# Fitting a minibinder to a hydrophobic patch on a DUF1569 protein

This site on a DUF1569 domain-containing protein from Rubinisphaera posed a problem of shape. It offered a greasy helical stretch of leucines, tryptophan and other nonpolar side chains, dotted with threonines and followed by a loop carrying positive charges. A binder had to cover that uneven surface without stranding polar groups against it.

Target sequence: MPTSPSASTPVDTTKVGNRREVHLETLDELSREVDRLANQPTRVLGNWTLGQIFEHLARGLEAAVDGLDYRPPLWMRLTGPTLKFVILKTSMRPGMKLPDQAAVHFRPGDATTTEEGRARLQAVIGRCQATEERPRHPIFGKWTATQANKFNLMHAELHLSFVIPENSEN

Starting binder, 73 residues: SDLTPAEKARREADLDEKALRYKEALELLRRDGEIDPAEFRAIRDDYLAGAKKVFNIYFGAEILRAFEELVRS

The two are predicted to dock like this:
Amino acid sequence: MPTSPSASTPVDTTKVGNRREVHLETLDELSREVDRLANQPTRVLGNWTLGQIFEHLARGLEAAVDGLDYRPPLWMRLTGPTLKFVILKTSMRPGMKLPDQAAVHFRPGDATTTEEGRARLQAVIGRCQATEERPRHPIFGKWTATQANKFNLMHAELHLSFVIPENSEN
Amino acid sequence: SDLTPAEKARREADLDEKALRYKEALELLRRDGEIDPAEFRAIRDDYLAGAKKVFNIYFGAEILRAFEELVRS
Repeated sequence: MPTSPSASTPVDTTKVGNRREVHLETLDELSREVDRLANQPTRVLGNWTLGQIFEHLARGLEAAVDGLDYRPPLWMRLTGPTLKFVILKTSMRPGMKLPDQAAVHFRPGDATTTEEGRARLQAVIGRCQATEERPRHPIFGKWTATQANKFNLMHAELHLSFVIPENSEN
Repeated sequence: SDLTPAEKARREADLDEKALRYKEALELLRRDGEIDPAEFRAIRDDYLAGAKKVFNIYFGAEILRAFEELVRS
């Protein structure tokens, strides 16, 4: 259900051209960026609120540190380790998506507030920093904390590129 | 893409069938001499042709291109 007060057509995120450039090399950098964005007015160029974006990113990190009970179809499992290598060597672009059965695990709540999303995301960032252990990825197979963190940071770069501080000189 | 849910499901099911054949061909290739190299390539290429239609739905053209190059190498 959309949270917008109007019945407007959803934004096609593949056609958004004025996204900002976001580079995150560490989970500490992500943590600082999350608080920076949460503490000022923002507008989001896509279909989610800032709180929903934070929750979406948190669910990604939670899946990496806790594991995810999802069995992908054979076509995906067969080539998952190759796909891991390709994704980590390229960039995440708008329009990349998971099959519906996987995507449901990452969908944010309809009414998640900025503070709820922020708090959840900061908590799981701390958990990811506290341990090197990562369960097998359902598609990618075995992966290291370095690979998992890089994947989640690339995911965060993509989604946070849609978040624009308002009235900022920068 | 503009695919209906039914069309998307059919393409994914077709790709799973090709994936099964490709998986079996990979197992035979591992056993050296249990599959003709031309037959293996035909099965791989059939999978990749189907994958072109499905991977583009999920990952876009850039990821698909890089994936195809790596699998064929």

All structures and binding outcomes here were computational estimates, and none was measured.

Initially, binder helix 1 lay against target Leu74, Trp75 and Leu78. Helix 2 reached target Trp75, Thr79, Leu83 and the loop around Lys97, while helix 3 ran from Thr79 to Met96. Each trial made replacements in the template, meaning the best binder so far, and was compared with it.

## Trial 1: A19F and V54I

A19F with V54I was predicted to diminish binding sharply. Binder Ala19 had rested against target Leu74 and Trp75, and Val54 against Trp75. The variant could not be placed reliably, so its contacts were unknown. Both replacements added bulk beside the same indole ring, making crowding a plausible cause. The starting design remained the template.

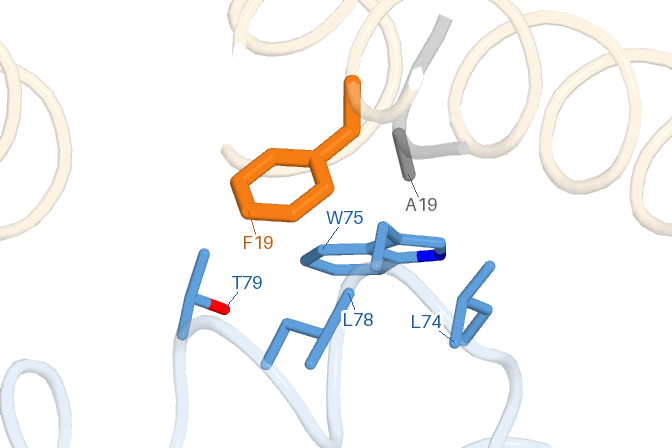
A19F near target Leu74, Trp75, Leu78 and Thr79, with the old side chain gray, the new one orange and target residues blue. Throughout, dashed lines are the polar contacts of just the one model drawn; the discussion ignores those that don't recur across predictions.

## Trial 2: V54I and I57P

With V54I and I57P, predicted affinity fell steeply. Binder Val54 had touched target Trp75, whereas Ile57 only grazed Lys97. No dependable binding arrangement emerged. Proline lacks a backbone NH and may have distorted helix 2, although the isoleucine could also have contributed. Neither was kept.

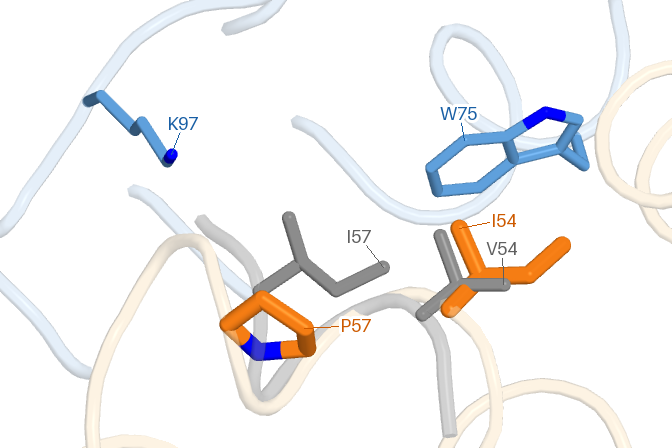
V54I and I57P beside target Trp75 and Lys97.

## Trial 3: A19L and F59D

The A19L and F59D variant was predicted to bind far more weakly. Its position on the target was uncertain. Leucine enlarged binder Ala19 next to target Leu74 and Trp75, while aspartate put a charge where Phe59 had covered target Leu83. Burying a carboxylate against hydrocarbon is generally costly. The template stood.

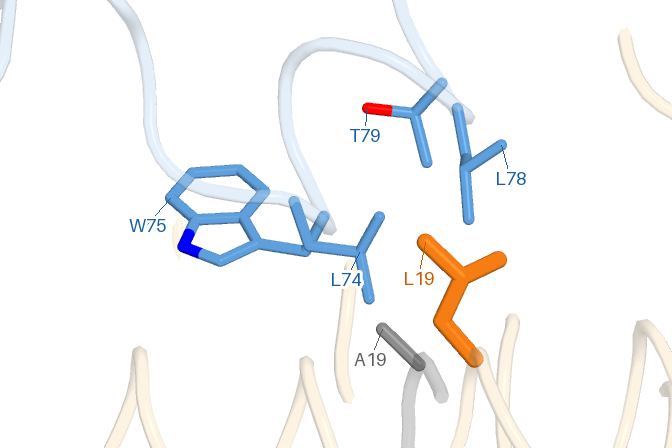
A19L alongside target Leu74, Trp75, Leu78 and Thr79.

## Trial 4: E12P and Y22K

Predicted affinity was much lower with E12P and Y22K. Binder Glu12 had only brushed target Trp75, and Tyr22 had lain against Leu78. Again, no trustworthy complex resulted. Proline may have disturbed helix 1, and lysine exchanged an aromatic surface for a flexible, charged chain. Both were dropped.

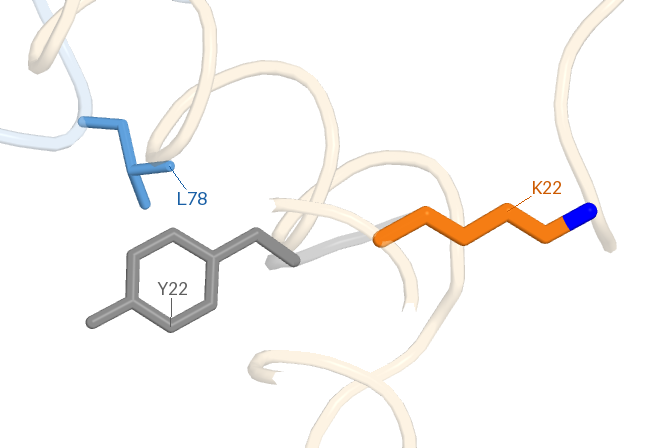
Y22K and target Leu78, with the variant superimposed on the template's pose.

## Trial 5: E12T and I63W

Together, E12T and I63W were predicted to impair binding severely. Binder Thr12 touched target Pro73. Ile63 had contacted target Val86, Ile87, Thr90 and Met96; tryptophan kept Ile87 and Met96, reached Leu83 and hydrogen-bonded to the Lys97 backbone. Meanwhile, binder Tyr58 lost its backbone bond to Lys97, suggesting that the larger ring had displaced an existing hold on the loop. The pair was discarded.

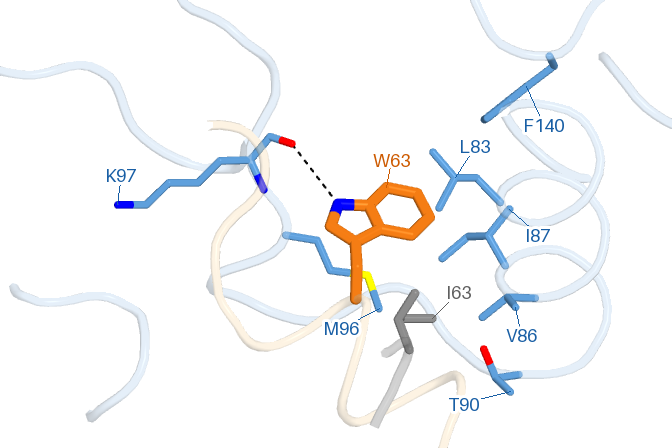
I63W among target Leu83, Val86, Ile87, Thr90, Met96 and Lys97.

## Trial 6: N56D and L70F

N56D with L70F was predicted to boost binding. Binder position 56 had no stable target contact in either form. Leu70 had touched target Thr82 and Phe85, while phenylalanine lay against Thr82 and Val86. Binder Ala19 also shifted from target Leu74 to Leu78. The broad ring may have suited this nonpolar surface, but an indirect contribution from Asp56 could not be excluded. This variant became the template.

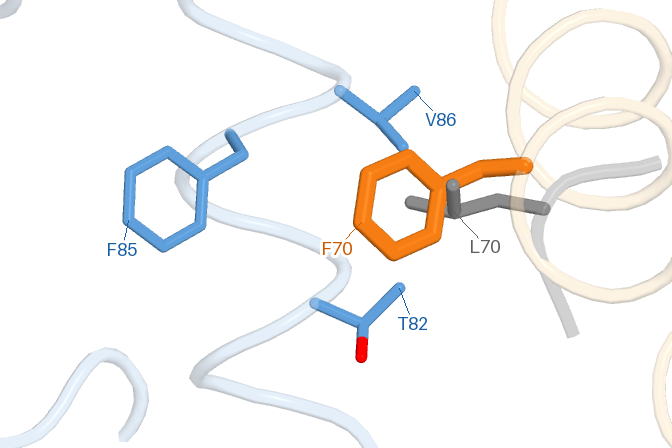
L70F beside target Thr82, Phe85 and Val86.

## Trial 7: R11V and D16A

Predicted affinity rose with R11V and D16A. Binder position 11 made no lasting target contact before or after. Ala16 kept the packing against target Leu74 and Trp75 but gave up aspartate's hydrogen bond to the Trp75 backbone, while binder Glu12 gained a hydrogen bond to Trp75. Removing charges near a greasy patch might have helped, though neither replacement was tested alone. Both joined the template.

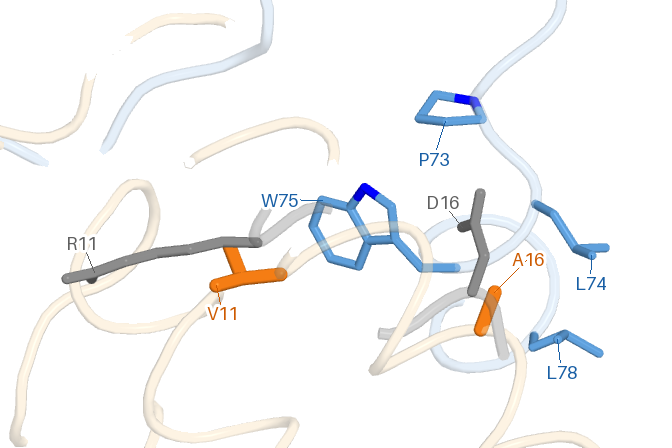
D16A and R11V with target Pro73, Leu74, Trp75 and Leu78.

## Trial 8: E12L and F55W

E12L and F55W gave a variant predicted to bind much more weakly. Binder Leu12 still touched target Trp75 but could not form glutamate's hydrogen bond. Phe55 had contacted target Leu83; tryptophan added Thr79, Thr82 and Val86, hydrogen-bonding to Thr79. However, the binder shifted, and its Leu15 and Ala16 left Trp75. The new contacts apparently did not repay that loss, and the template stayed.

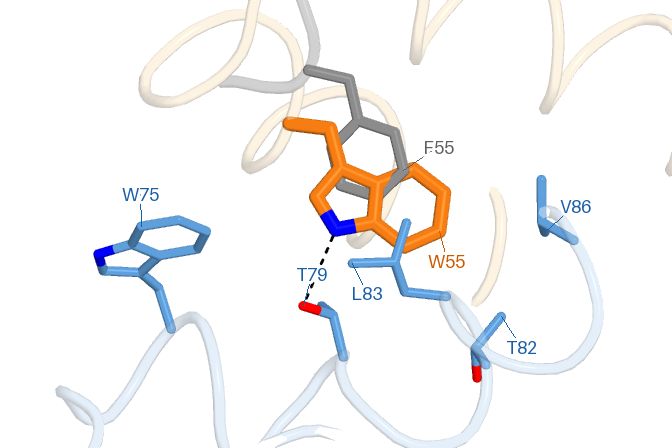
F55W amid target Trp75, Thr79, Thr82, Leu83 and Val86.

## Trial 9: F59L and F67W

Combining F59L and F67W was predicted to diminish binding greatly. Binder Phe59 had spanned target Trp75 and Leu83, but leucine reached only Leu83. Trp67 retained phenylalanine's contacts with target Thr79, Thr82 and Val86, adding Leu83 and a hydrogen bond to Thr82. Lost aromatic packing or an oversized indole could have been responsible, though the contacts did little to explain so large a fall. Neither was retained.

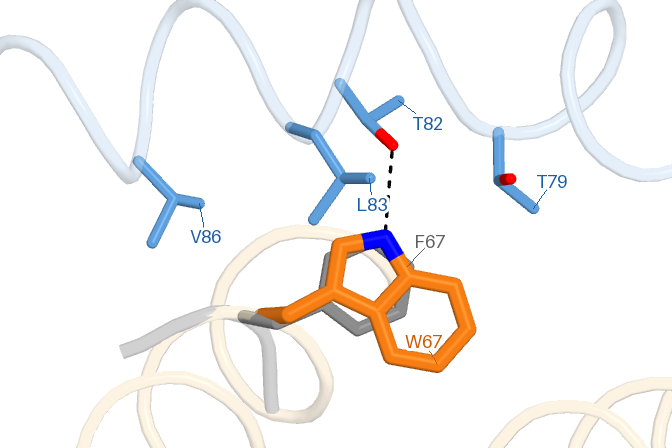
F67W against target Thr79, Thr82, Leu83 and Val86.

## Trial 10: E12M and A16M

Predicted affinity dropped heavily with E12M and A16M. Binder Met12 touched target Trp75 without the hydrogen bond, and Met16 contacted Leu74 and Leu78 instead of alanine's Leu74 and Trp75. The binder moved, breaking its Tyr58 backbone bond to target Lys97. The long chain at 16 may have pushed helix 1 out of place. The template was unchanged.

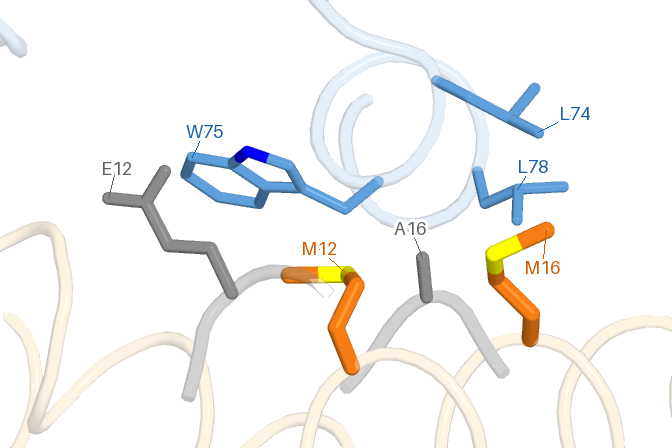
A16M and E12M near target Leu74, Trp75 and Leu78.

## Trial 11: I63F and F67L

I63F with F67L was predicted to impair binding substantially. Binder Phe63 kept target Met96 but traded Ile87 for Val86 and Thr90. Leu67 held only target Val86, losing Thr79 and Thr82. Moving the aromatic bulk along helix 3 seemed to spoil its fit, and binder Glu12 also lost its hydrogen bond to target Trp75. Both were set aside.

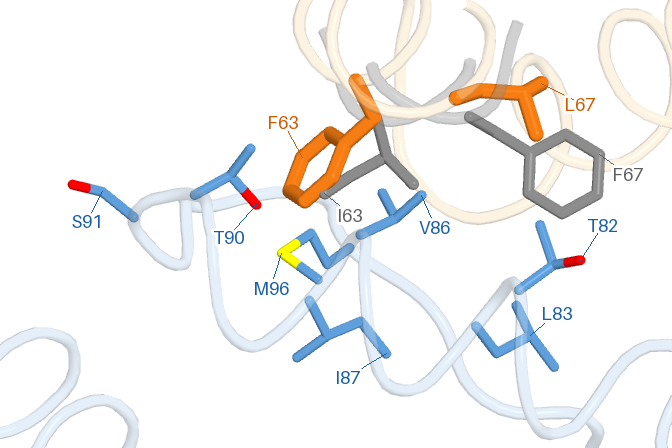
I63F and F67L facing target Thr82, Val86, Ile87, Thr90 and Met96.

## Trial 12: V54L and E62S

For V54L and E62S, predicted affinity was lower. Binder Leu54 touched target Trp75, as valine had. Glu62 had formed a salt bridge with target Arg93, which the short, neutral serine hardly reached. Binder Tyr58 also lost its backbone bond to target Lys97, so a looser grip on the loop was a reasonable explanation. The template was kept.

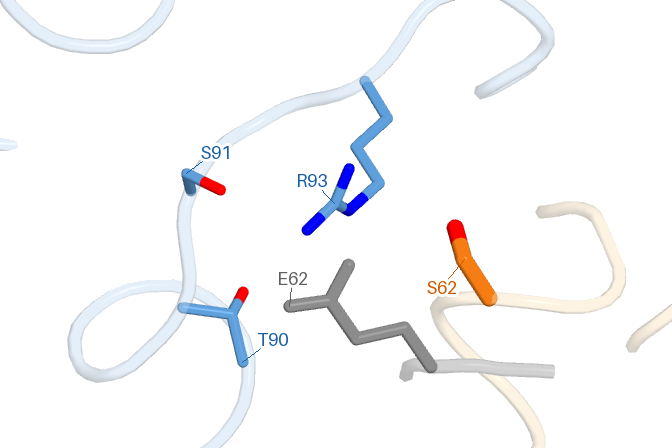
E62S near target Thr90, Ser91 and Arg93.

## Trial 13: A19L and A66G

With A19L and A66G, the binder was predicted to bind far more weakly. Its Leu19 added target Thr79 to alanine's Leu78 contact, but Glu12 lost its hydrogen bond to Trp75. Binder Ala66 had skimmed target Val86 and Thr90; glycine skimmed only Val86 and may have destabilized helix 3. Crowding at 19 would also fit trials 1 and 3. Neither replacement went forward.

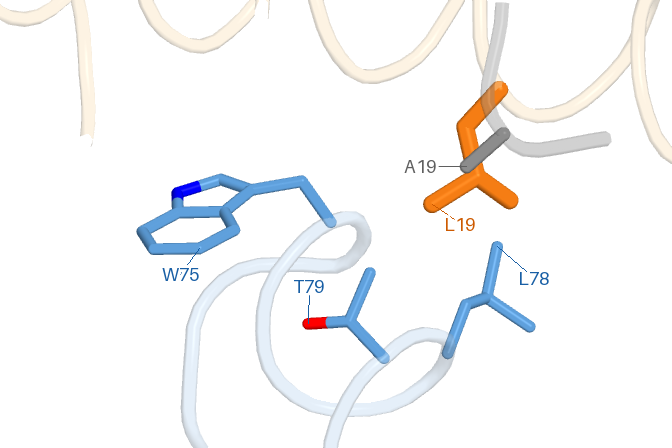
A19L next to target Trp75, Leu78 and Thr79.

## Trial 14: L15M and F70L

L15M and F70L left predicted affinity about the same. Binder Met15 preserved leucine's contact with target Trp75. In this template Phe70 touched target Thr82, Phe85 and Val86, and leucine lost only Phe85. Both positions seemed tolerant of another hydrophobic side chain, which cautioned against crediting trial 6 to phenylalanine alone. The template remained in place.

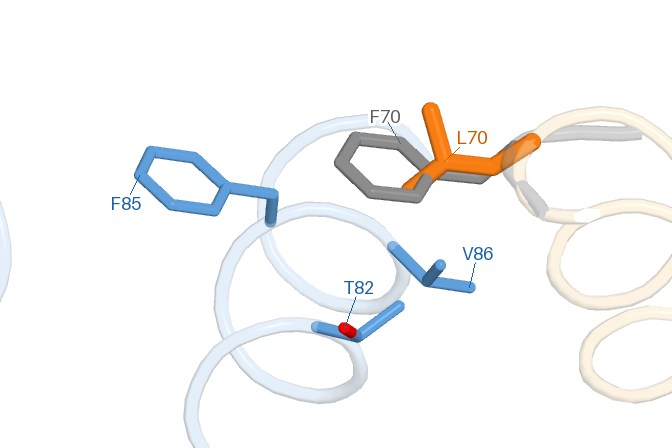
F70L with target Thr82, Phe85 and Val86.

## Trial 15: Y47T and F55L

Y47T and F55L were predicted to diminish binding markedly. Binder Tyr47 had rested on target Thr79, whereas threonine made no consistent contact. Leu55 still touched target Leu83, but binder Glu12 came away from Trp75. Removing these rings may have undermined both the interface and the binder's own packing. They were not adopted.

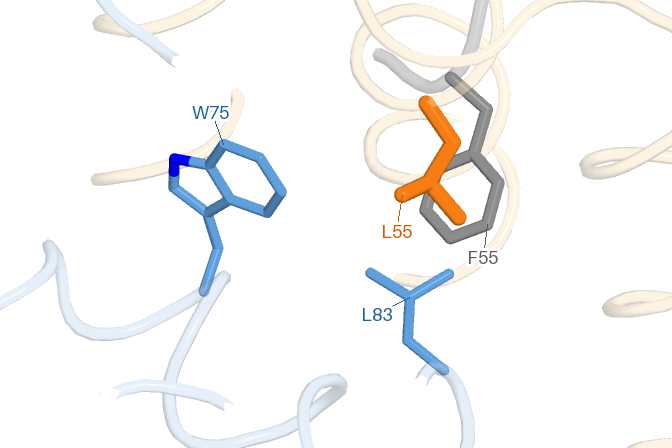
F55L beside target Trp75 and Leu83.

## Trial 16: L15F and A16D

Predicted affinity was essentially unchanged by L15F and A16D. Binder Phe15 kept target Trp75 and added Thr79. Asp16 retained alanine's contacts with target Leu74 and Trp75 and restored the hydrogen bond to the Trp75 backbone. That bond may have offset the cost of burying a charge, so alanine was not clearly essential to the gain in trial 7. The template did not change.

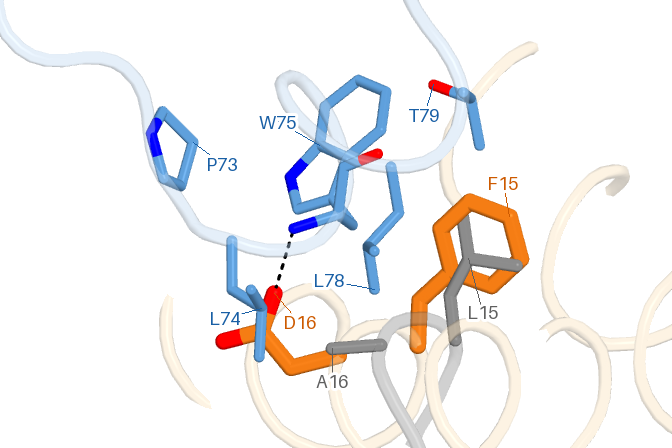
A16D and L15F around target Pro73, Leu74, Trp75, Leu78 and Thr79.

## Trial 17: Y47D and F59T

Y47D with F59T was predicted to impair binding drastically. The binder adopted a different pose: its Asp47 touched target Trp75 rather than Thr79, and Thr59 touched Val86 rather than Trp75 and Leu83. Small polar side chains probably could not supply the surface that had held the earlier arrangement. Both were rejected.

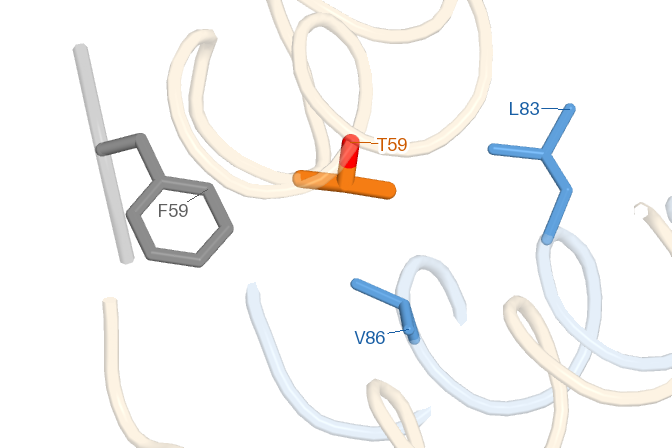
F59T with target Leu83 and Val86, showing the old binder superimposed on the new pose.

## What the predictions favored for this target

The best design came from trial 7 and carried R11V, D16A, N56D and L70F. It was predicted to bind far more tightly than the starting design, with a confidently modelled interface.

Final binder: SDLTPAEKARVEADLAEKALRYKEALELLRRDGEIDPAEFRAIRDDYLAGAKKVFDIYFGAEILRAFEEFVRS

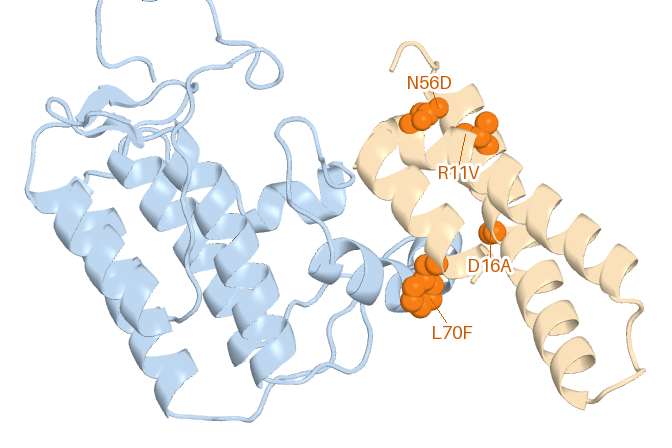
The final complex, with the target pale blue, the binder pale orange and side chains that differ from the start as orange spheres.

Because replacements came in pairs, preferences at single positions remained inferences. The predictions favored enclosing target Trp75 with binder Glu12 as a hydrogen-bond partner, a sizeable hydrophobic residue at 15, a compact alanine or aspartate at 16, and Val54, Tyr58 and Phe59. Beside target Leu78, they favored keeping binder Ala19 small.

Along target Thr79 to Val86, they favored binder Tyr47 and phenylalanines at 55, 59 and 67, with phenylalanine or leucine at 70. Toward the loop, they favored binder Ile63 against target Ile87 and Met96, Glu62 paired with Arg93, and the Tyr58 backbone bonded to Lys97.

The predictions disfavored proline or glycine within the binder's helices, smaller or polar substitutes for its central aromatic residues, and extra bulk at 19, 54, 55, 63 or 67. Tryptophan at 55, 63 or 67 added a hydrogen bond each time, yet every such variant had much lower predicted affinity, suggesting that preserving the overall fit mattered more than gaining local contacts.